The target was S-adenosylmethionine decarboxylase proenzyme from the Parcubacteria group.

Target sequence: MKKKFTKTHHIIFDAFDCNKKFLNDEKFILEILFEIPKIIKMRILSGPNLVRDYDKINPGITGFAIIDKSHISIHTFVKTREIYIDVFSCQKFDYQKIKKYLFSKLKVKPEKVETLEIKYPWEK

Starting nanobody, numbered sequentially: QVQLQESGGGLVQAGGSLRLSCAASGTLFDISYMGWYRQAPGKEREFVAAILSGGLPIYADSVKGRFTISRDNAKNTVYLQMNSLKPEDTAVYYCAVFVKDGRTGEFFQYWGQGTQVTVSS

Modelled complex:
Amino acid sequence: MKKKFTKTHHIIFDAFDCNKKFLNDEKFILEILFEIPKIIKMRILSGPNLVRDYDKINPGITGFAIIDKSHISIHTFVKTREIYIDVFSCQKFDYQKIKKYLFSKLKVKPEKVETLEIKYPWEK
Amino acid sequence: QVQLQESGGGLVQAGGSLRLSCAASGTLFDISYMGWYRQAPGKEREFVAAILSGGLPIYADSVKGRFTISRDNAKNTVYLQMNSLKPEDTAVYYCAVFVKDGRTGEFFQYWGQGTQVTVSS
């Protein structure tokens, strides 16, 4: 047997101090969910789909798309000005292109972003 | 609650053109996007093109430059102009619409029955 695990690629992009109008805009979130698959050259297989949280204290949007053996998720918190974006795939993709797009799209400063490239045991 | 009426599929020679249309009707709804997916025999369904409520068109790389999506907002109808067709474009093409229900605020995605497109070499 191959004792190898499936090679996976996973980036987290969490941004803070975001524009509330962007975080509360369903069309804006849909644009991101449609654009990331294009950037990483993967097909959308299901969705995108959205669910809105109508919590009066901290409303937001959750969006999801299934792509080639992979997924993209977005979650926003409007009042606290946060967005959490995950891109996971079994196919290699260019993390820097995604980061560049998201910085430009969200218009956020680098010091307001936490980005993490997940390292799995077979990569160390 | 939403009905989709697709038309325009058929058999065409490679290099030819077809125009698909899909009319959405039903109860009151707020359309977030309308679009097209396709599924070839033995393959996964894949995204082809969509048009967002503001008019922004989005294309899969495999069809960019050959296919054009457009929308008649008054009729809630989406069109897919397919030019320079190739045998690999052979598939069942499904219309999809993503809507927000005006009464409940919930989101739904509705699918058409599909229309066959066959491109012969």

All structures and binding effects here were predicted by computation, not measured in experiments.

The first nanobody mutant was S32D/L52I. Ser32 had grazed target Leu30, and Leu52 had rested on target Phe34. It came out far behind the starting template in the prediction. No reliable binding arrangement emerged, and neither replacement could be blamed alone.

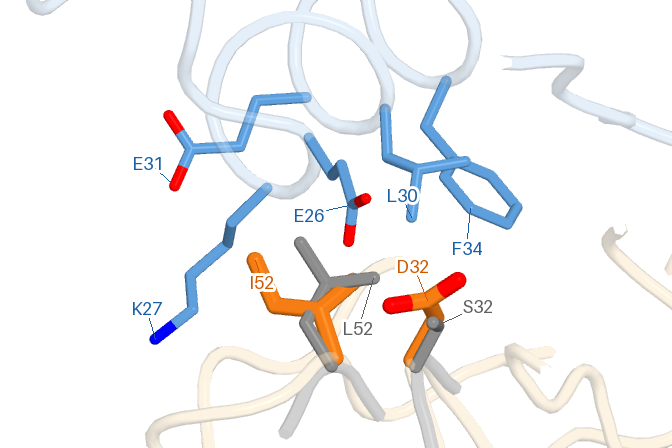
S32D/L52I laid onto the template's pose near target Glu26, Lys27, Leu30, Glu31 and Phe34, with old side chains gray, new ones orange and target residues blue. In every panel, a dashed line is a polar contact in that particular model; the description keeps to bonds found in a majority of the models.

I58Y changed a CDR2 residue lying against target Phe34. The replacement was expected to help and entered the template. Tyr58 kept that contact, its ring perhaps covering the helix's aromatic side chain better.

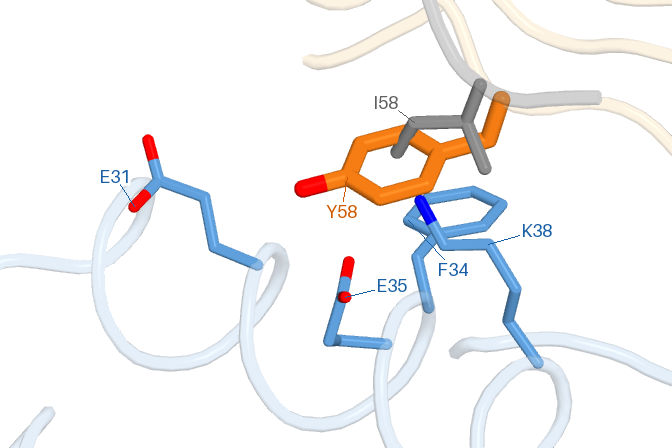
I58Y with target Glu31, Phe34, Glu35 and Lys38.

Y33M/G105K altered CDR1 and CDR3. Tyr33 had contacted target Leu30, Phe34 and Pro48 and hydrogen-bonded to the Pro48 backbone, while Gly105 had brushed target Tyr54. The prediction put this mutant far behind. It could not be placed confidently, possibly because methionine lacks tyrosine's ring and hydroxyl, though Lys105 may have contributed.

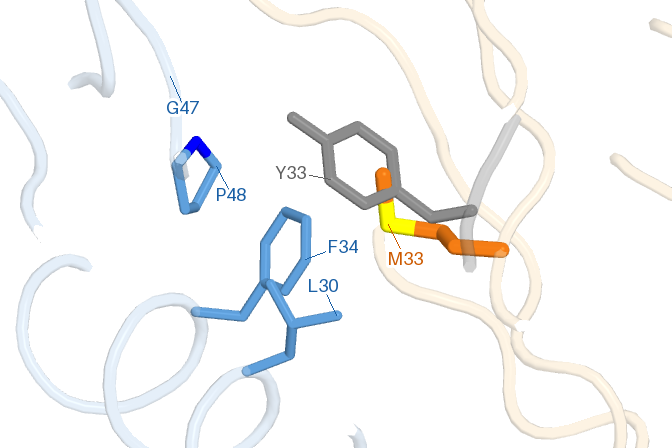
Y33M with target Leu30, Phe34, Gly47 and Pro48.

F107Y added a hydroxyl to a CDR3 ring touching target Glu26 and Leu50. It was expected to hurt. Tyr107 hydrogen-bonded to Glu26 and reached target Arg52, but nanobody Lys100 stopped packing against Glu26, suggesting competition for that glutamate.

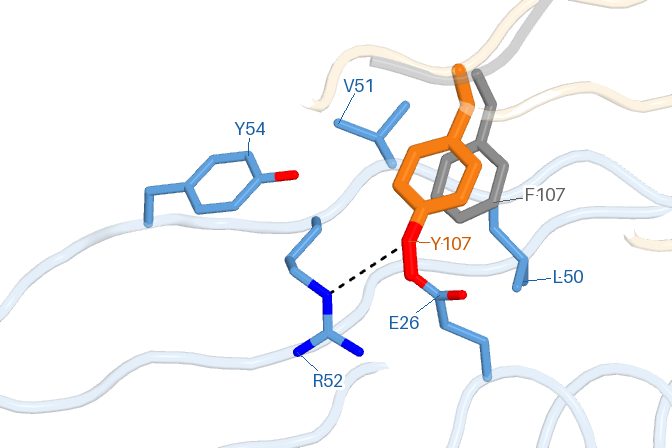
F107Y with target Glu26, Leu50, Val51, Arg52 and Tyr54.

Y33N/F107K replaced Tyr33, set against target Leu30, Phe34 and Pro48, and Phe107, against target Glu26 and Leu50. It came out far behind in the prediction, without a dependable pose. Polar side chains probably covered this largely hydrophobic surface poorly.

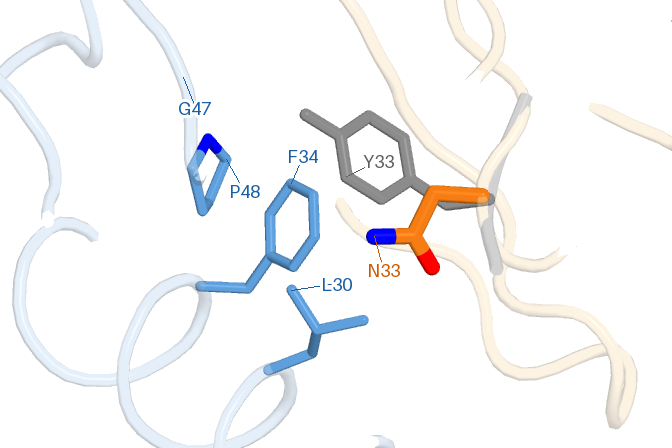
Y33N laid onto the template's pose, with target Leu30, Phe34, Gly47 and Pro48.

E106Q neutralized a CDR3 glutamate that had no lasting target contact. The mutant came out far ahead in the prediction and became the template. Gln106 hydrogen-bonded to the backbone of target Arg52, and framework Tyr37 gained packing against target Leu45 and Ser46. Unlike glutamate, the amide can donate a hydrogen bond, which may have secured the loop to the target strand.

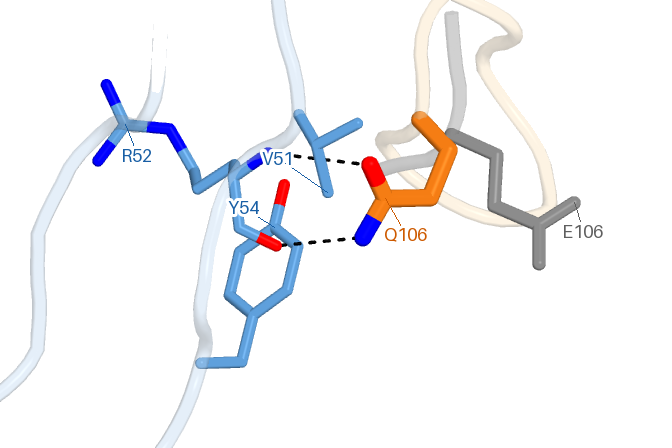
E106Q with target Val51, Arg52 and Tyr54.

L52Y enlarged a CDR2 leucine that now touched target Lys27 and Phe34. It was expected to hurt greatly. No trustworthy complex resulted, perhaps because tyrosine was too bulky beside the helix.

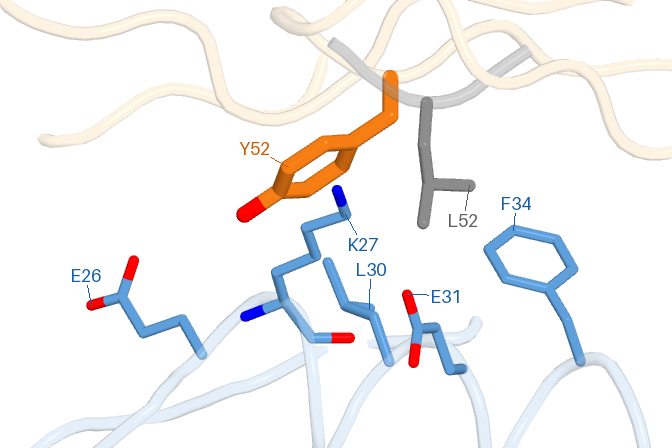
L52Y with target Glu26, Lys27, Leu30, Glu31 and Phe34.

L56K/F98L replaced Leu56, which lay against target Glu31, and Phe98, which lay against target Asn49 and Leu50. The pair came out ahead in the prediction, and both joined the template. Lys56 formed a salt bridge with target Glu35 despite nearby target Lys105, and nanobody Tyr58 gained packing and a hydrogen bond with Glu35. Leu98 contacted target Leu30 and Leu50. Charge pairing, aliphatic fit or both could have supplied the gain.

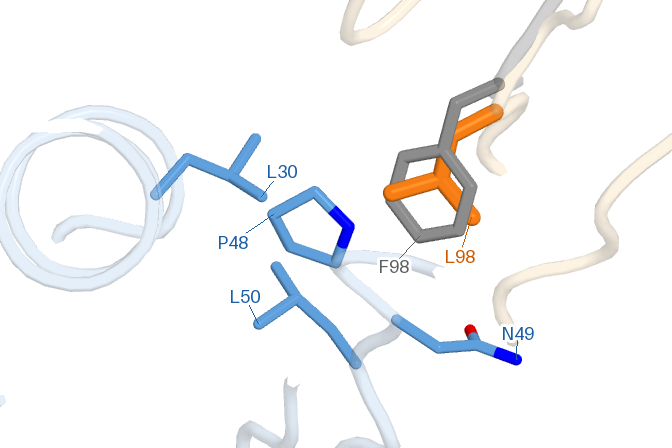
F98L with target Leu30, Pro48, Asn49 and Leu50.

L52H put a polar ring where leucine met target Lys27 and Phe34. In the prediction it fell behind. His52 kept Lys27 and hydrogen-bonded to target Glu31 but left Phe34, so the hydrophobic contact was probably worth more than the new bond.

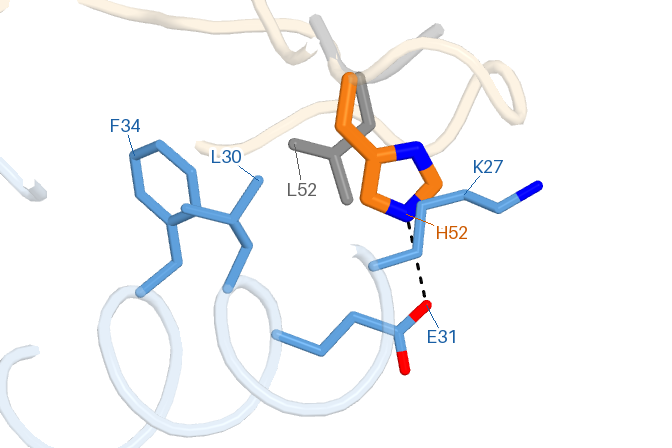
L52H with target Lys27, Leu30, Glu31 and Phe34.

G105D replaced a glycine whose backbone hydrogen-bonded to target Tyr54. It came out about level in the prediction and was not kept. Asp105 retained the bond and leaned on Tyr54, while nanobody Gln106 reached target Val51. The added contacts brought no evident benefit.

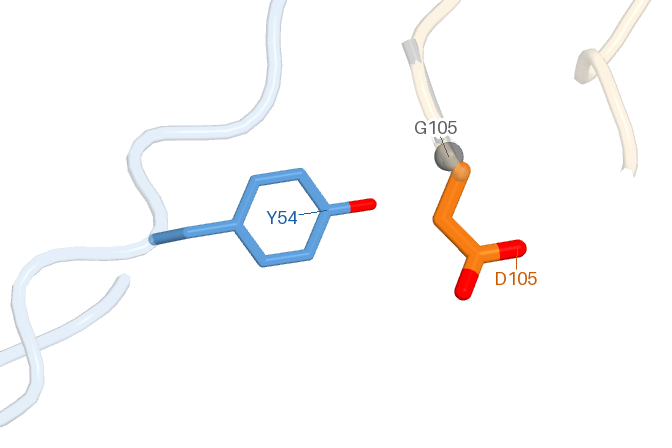
G105D with target Tyr54.

L52T/L98V shortened Leu52, against target Lys27 and Phe34, and Leu98, against target Leu30 and Leu50. Together they were expected to hurt badly. Neither new residue held a stable contact, and nanobody Lys56 switched from target Glu35 to Glu31. The shorter side chains apparently could not reach the hydrophobic patch.

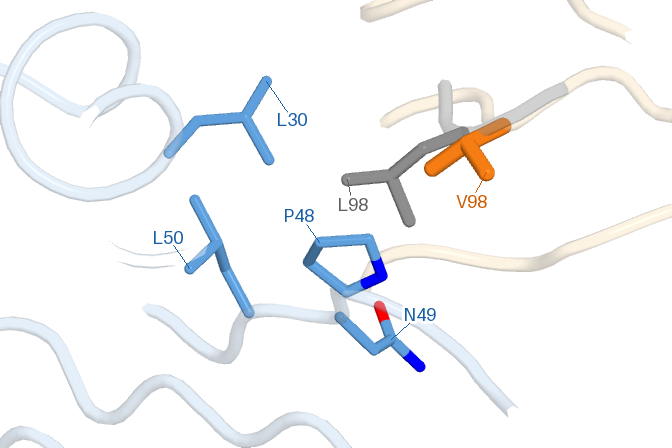
L98V with target Leu30, Pro48, Asn49 and Leu50.

K100H/Q109K changed two CDR3 residues. Lys100 had formed a salt bridge with target Glu26, and Gln109 had skimmed target Gly47 and Pro48. The mutant landed far behind in the prediction. His100 made only a hydrogen bond to Glu26, Lys109 stayed peripheral, and nanobody Gln106 lost its bond to target Arg52. The missing salt bridge was a plausible cause, though not isolated.

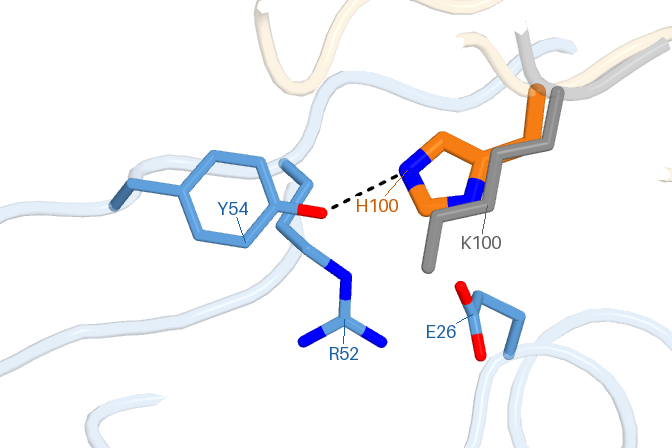
K100H with target Glu26, Arg52 and Tyr54.

K56L/K100G removed the lysines paired with target Glu35 and Glu26, respectively. This was expected to hurt severely. Leu56 returned to target Glu31, Gly100 made no lasting contact, and the CDR3 hydrogen bonds rearranged. Losing both salt bridges probably outweighed the new backbone bonds.

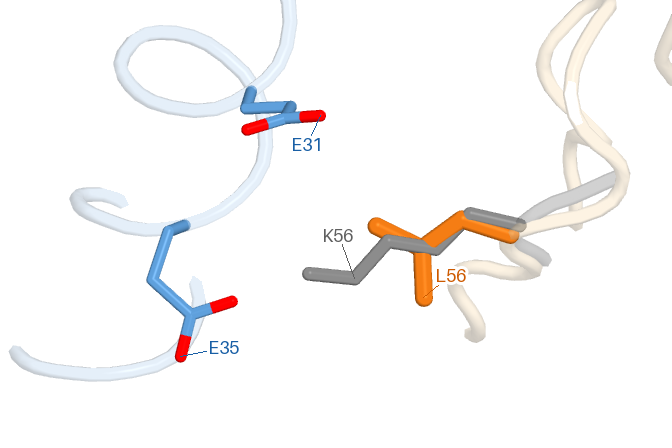
K56L with target Glu31 and Glu35.

Y33S/F107Y changed Tyr33, which touched target Leu30, Phe34 and Pro48, and Phe107, which touched target Glu26 and Leu50. The prediction left it far behind, with no convincing placement. F107Y alone had been unfavorable on an earlier template, and serine likely added a gap in the interface.

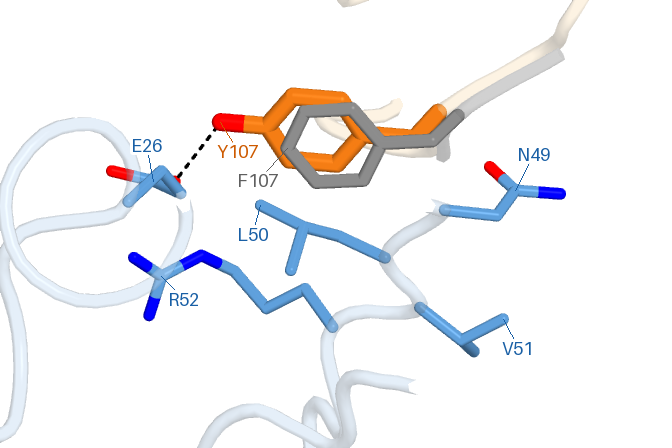
F107Y with target Glu26, Asn49, Leu50, Val51 and Arg52.

Y59N replaced a CDR2 tyrosine in marginal contact with target Lys38. It was expected to make little difference, and the template stayed. A backbone hydrogen bond linked Asn59 to Lys38, and nanobody Lys64 no longer sat near that like charge. This edge of the interface seemed to matter little.

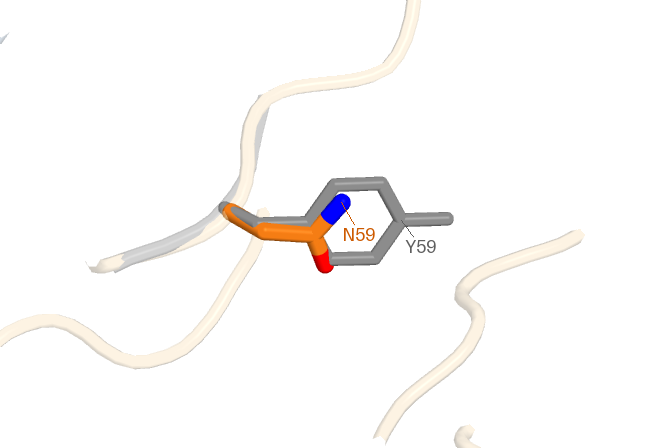
Y59N, with no target residue close enough to draw.

L52E/Q106F replaced Leu52, beside target Lys27 and Phe34, and Gln106, bonded to the target Arg52 backbone. It came out far behind in the prediction. Glu52 only grazed Lys27, Phe106 rested on target Val51, and nanobody Lys56 and Tyr58 shifted toward target Glu31. Losing the Phe34 contact, the Arg52 bond or both could explain the drop.

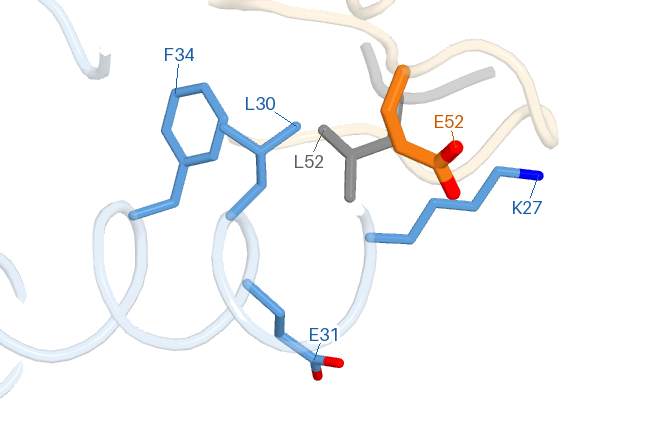
L52E with target Lys27, Leu30, Glu31 and Phe34.

The best design carried L56K/I58Y/F98L/E106Q and came out far ahead of the start in the prediction, with a confidently modelled interface.

Final sequence: QVQLQESGGGLVQAGGSLRLSCAASGTLFDISYMGWYRQAPGKEREFVAAILSGGKPYYADSVKGRFTISRDNAKNTVYLQMNSLKPEDTAVYYCAVLVKDGRTGQFFQYWGQGTQVTVSS

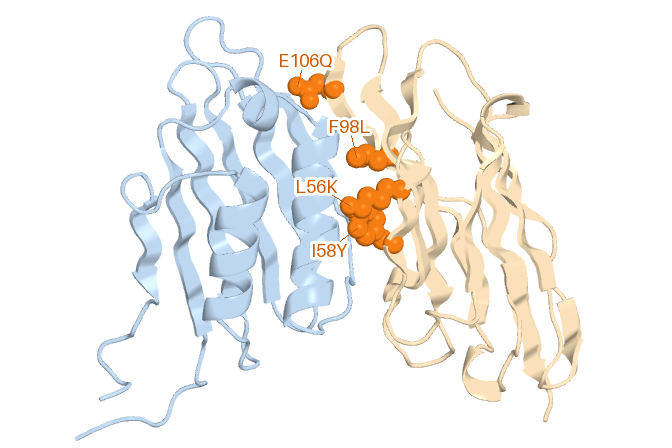
The final complex, with the target pale blue, the nanobody pale orange and side chains differing from the start as orange spheres.

The predictions favored hydrophobic cover over target Leu30, Phe34 and Leu50, supplied by nanobody Tyr33, Leu52, Tyr58, Leu98 and Phe107. Around it, they favored nanobody lysines at 56 and 100 facing target Glu35 and Glu26, and a neutral amide at 106 for the target Arg52 backbone. Framework Tyr37, Glu44, Glu46 and Phe47 held the target loop from Arg43 to Gly47 but were never varied.

The predictions disfavored bulkier or polar residues at nanobody position 52 and a hydroxyl at 107. Mutants that lost Tyr33 or Lys100, or shortened Leu98, also fell far behind, although each carried a second replacement. An added hydrogen bond was no gain when it cost existing packing.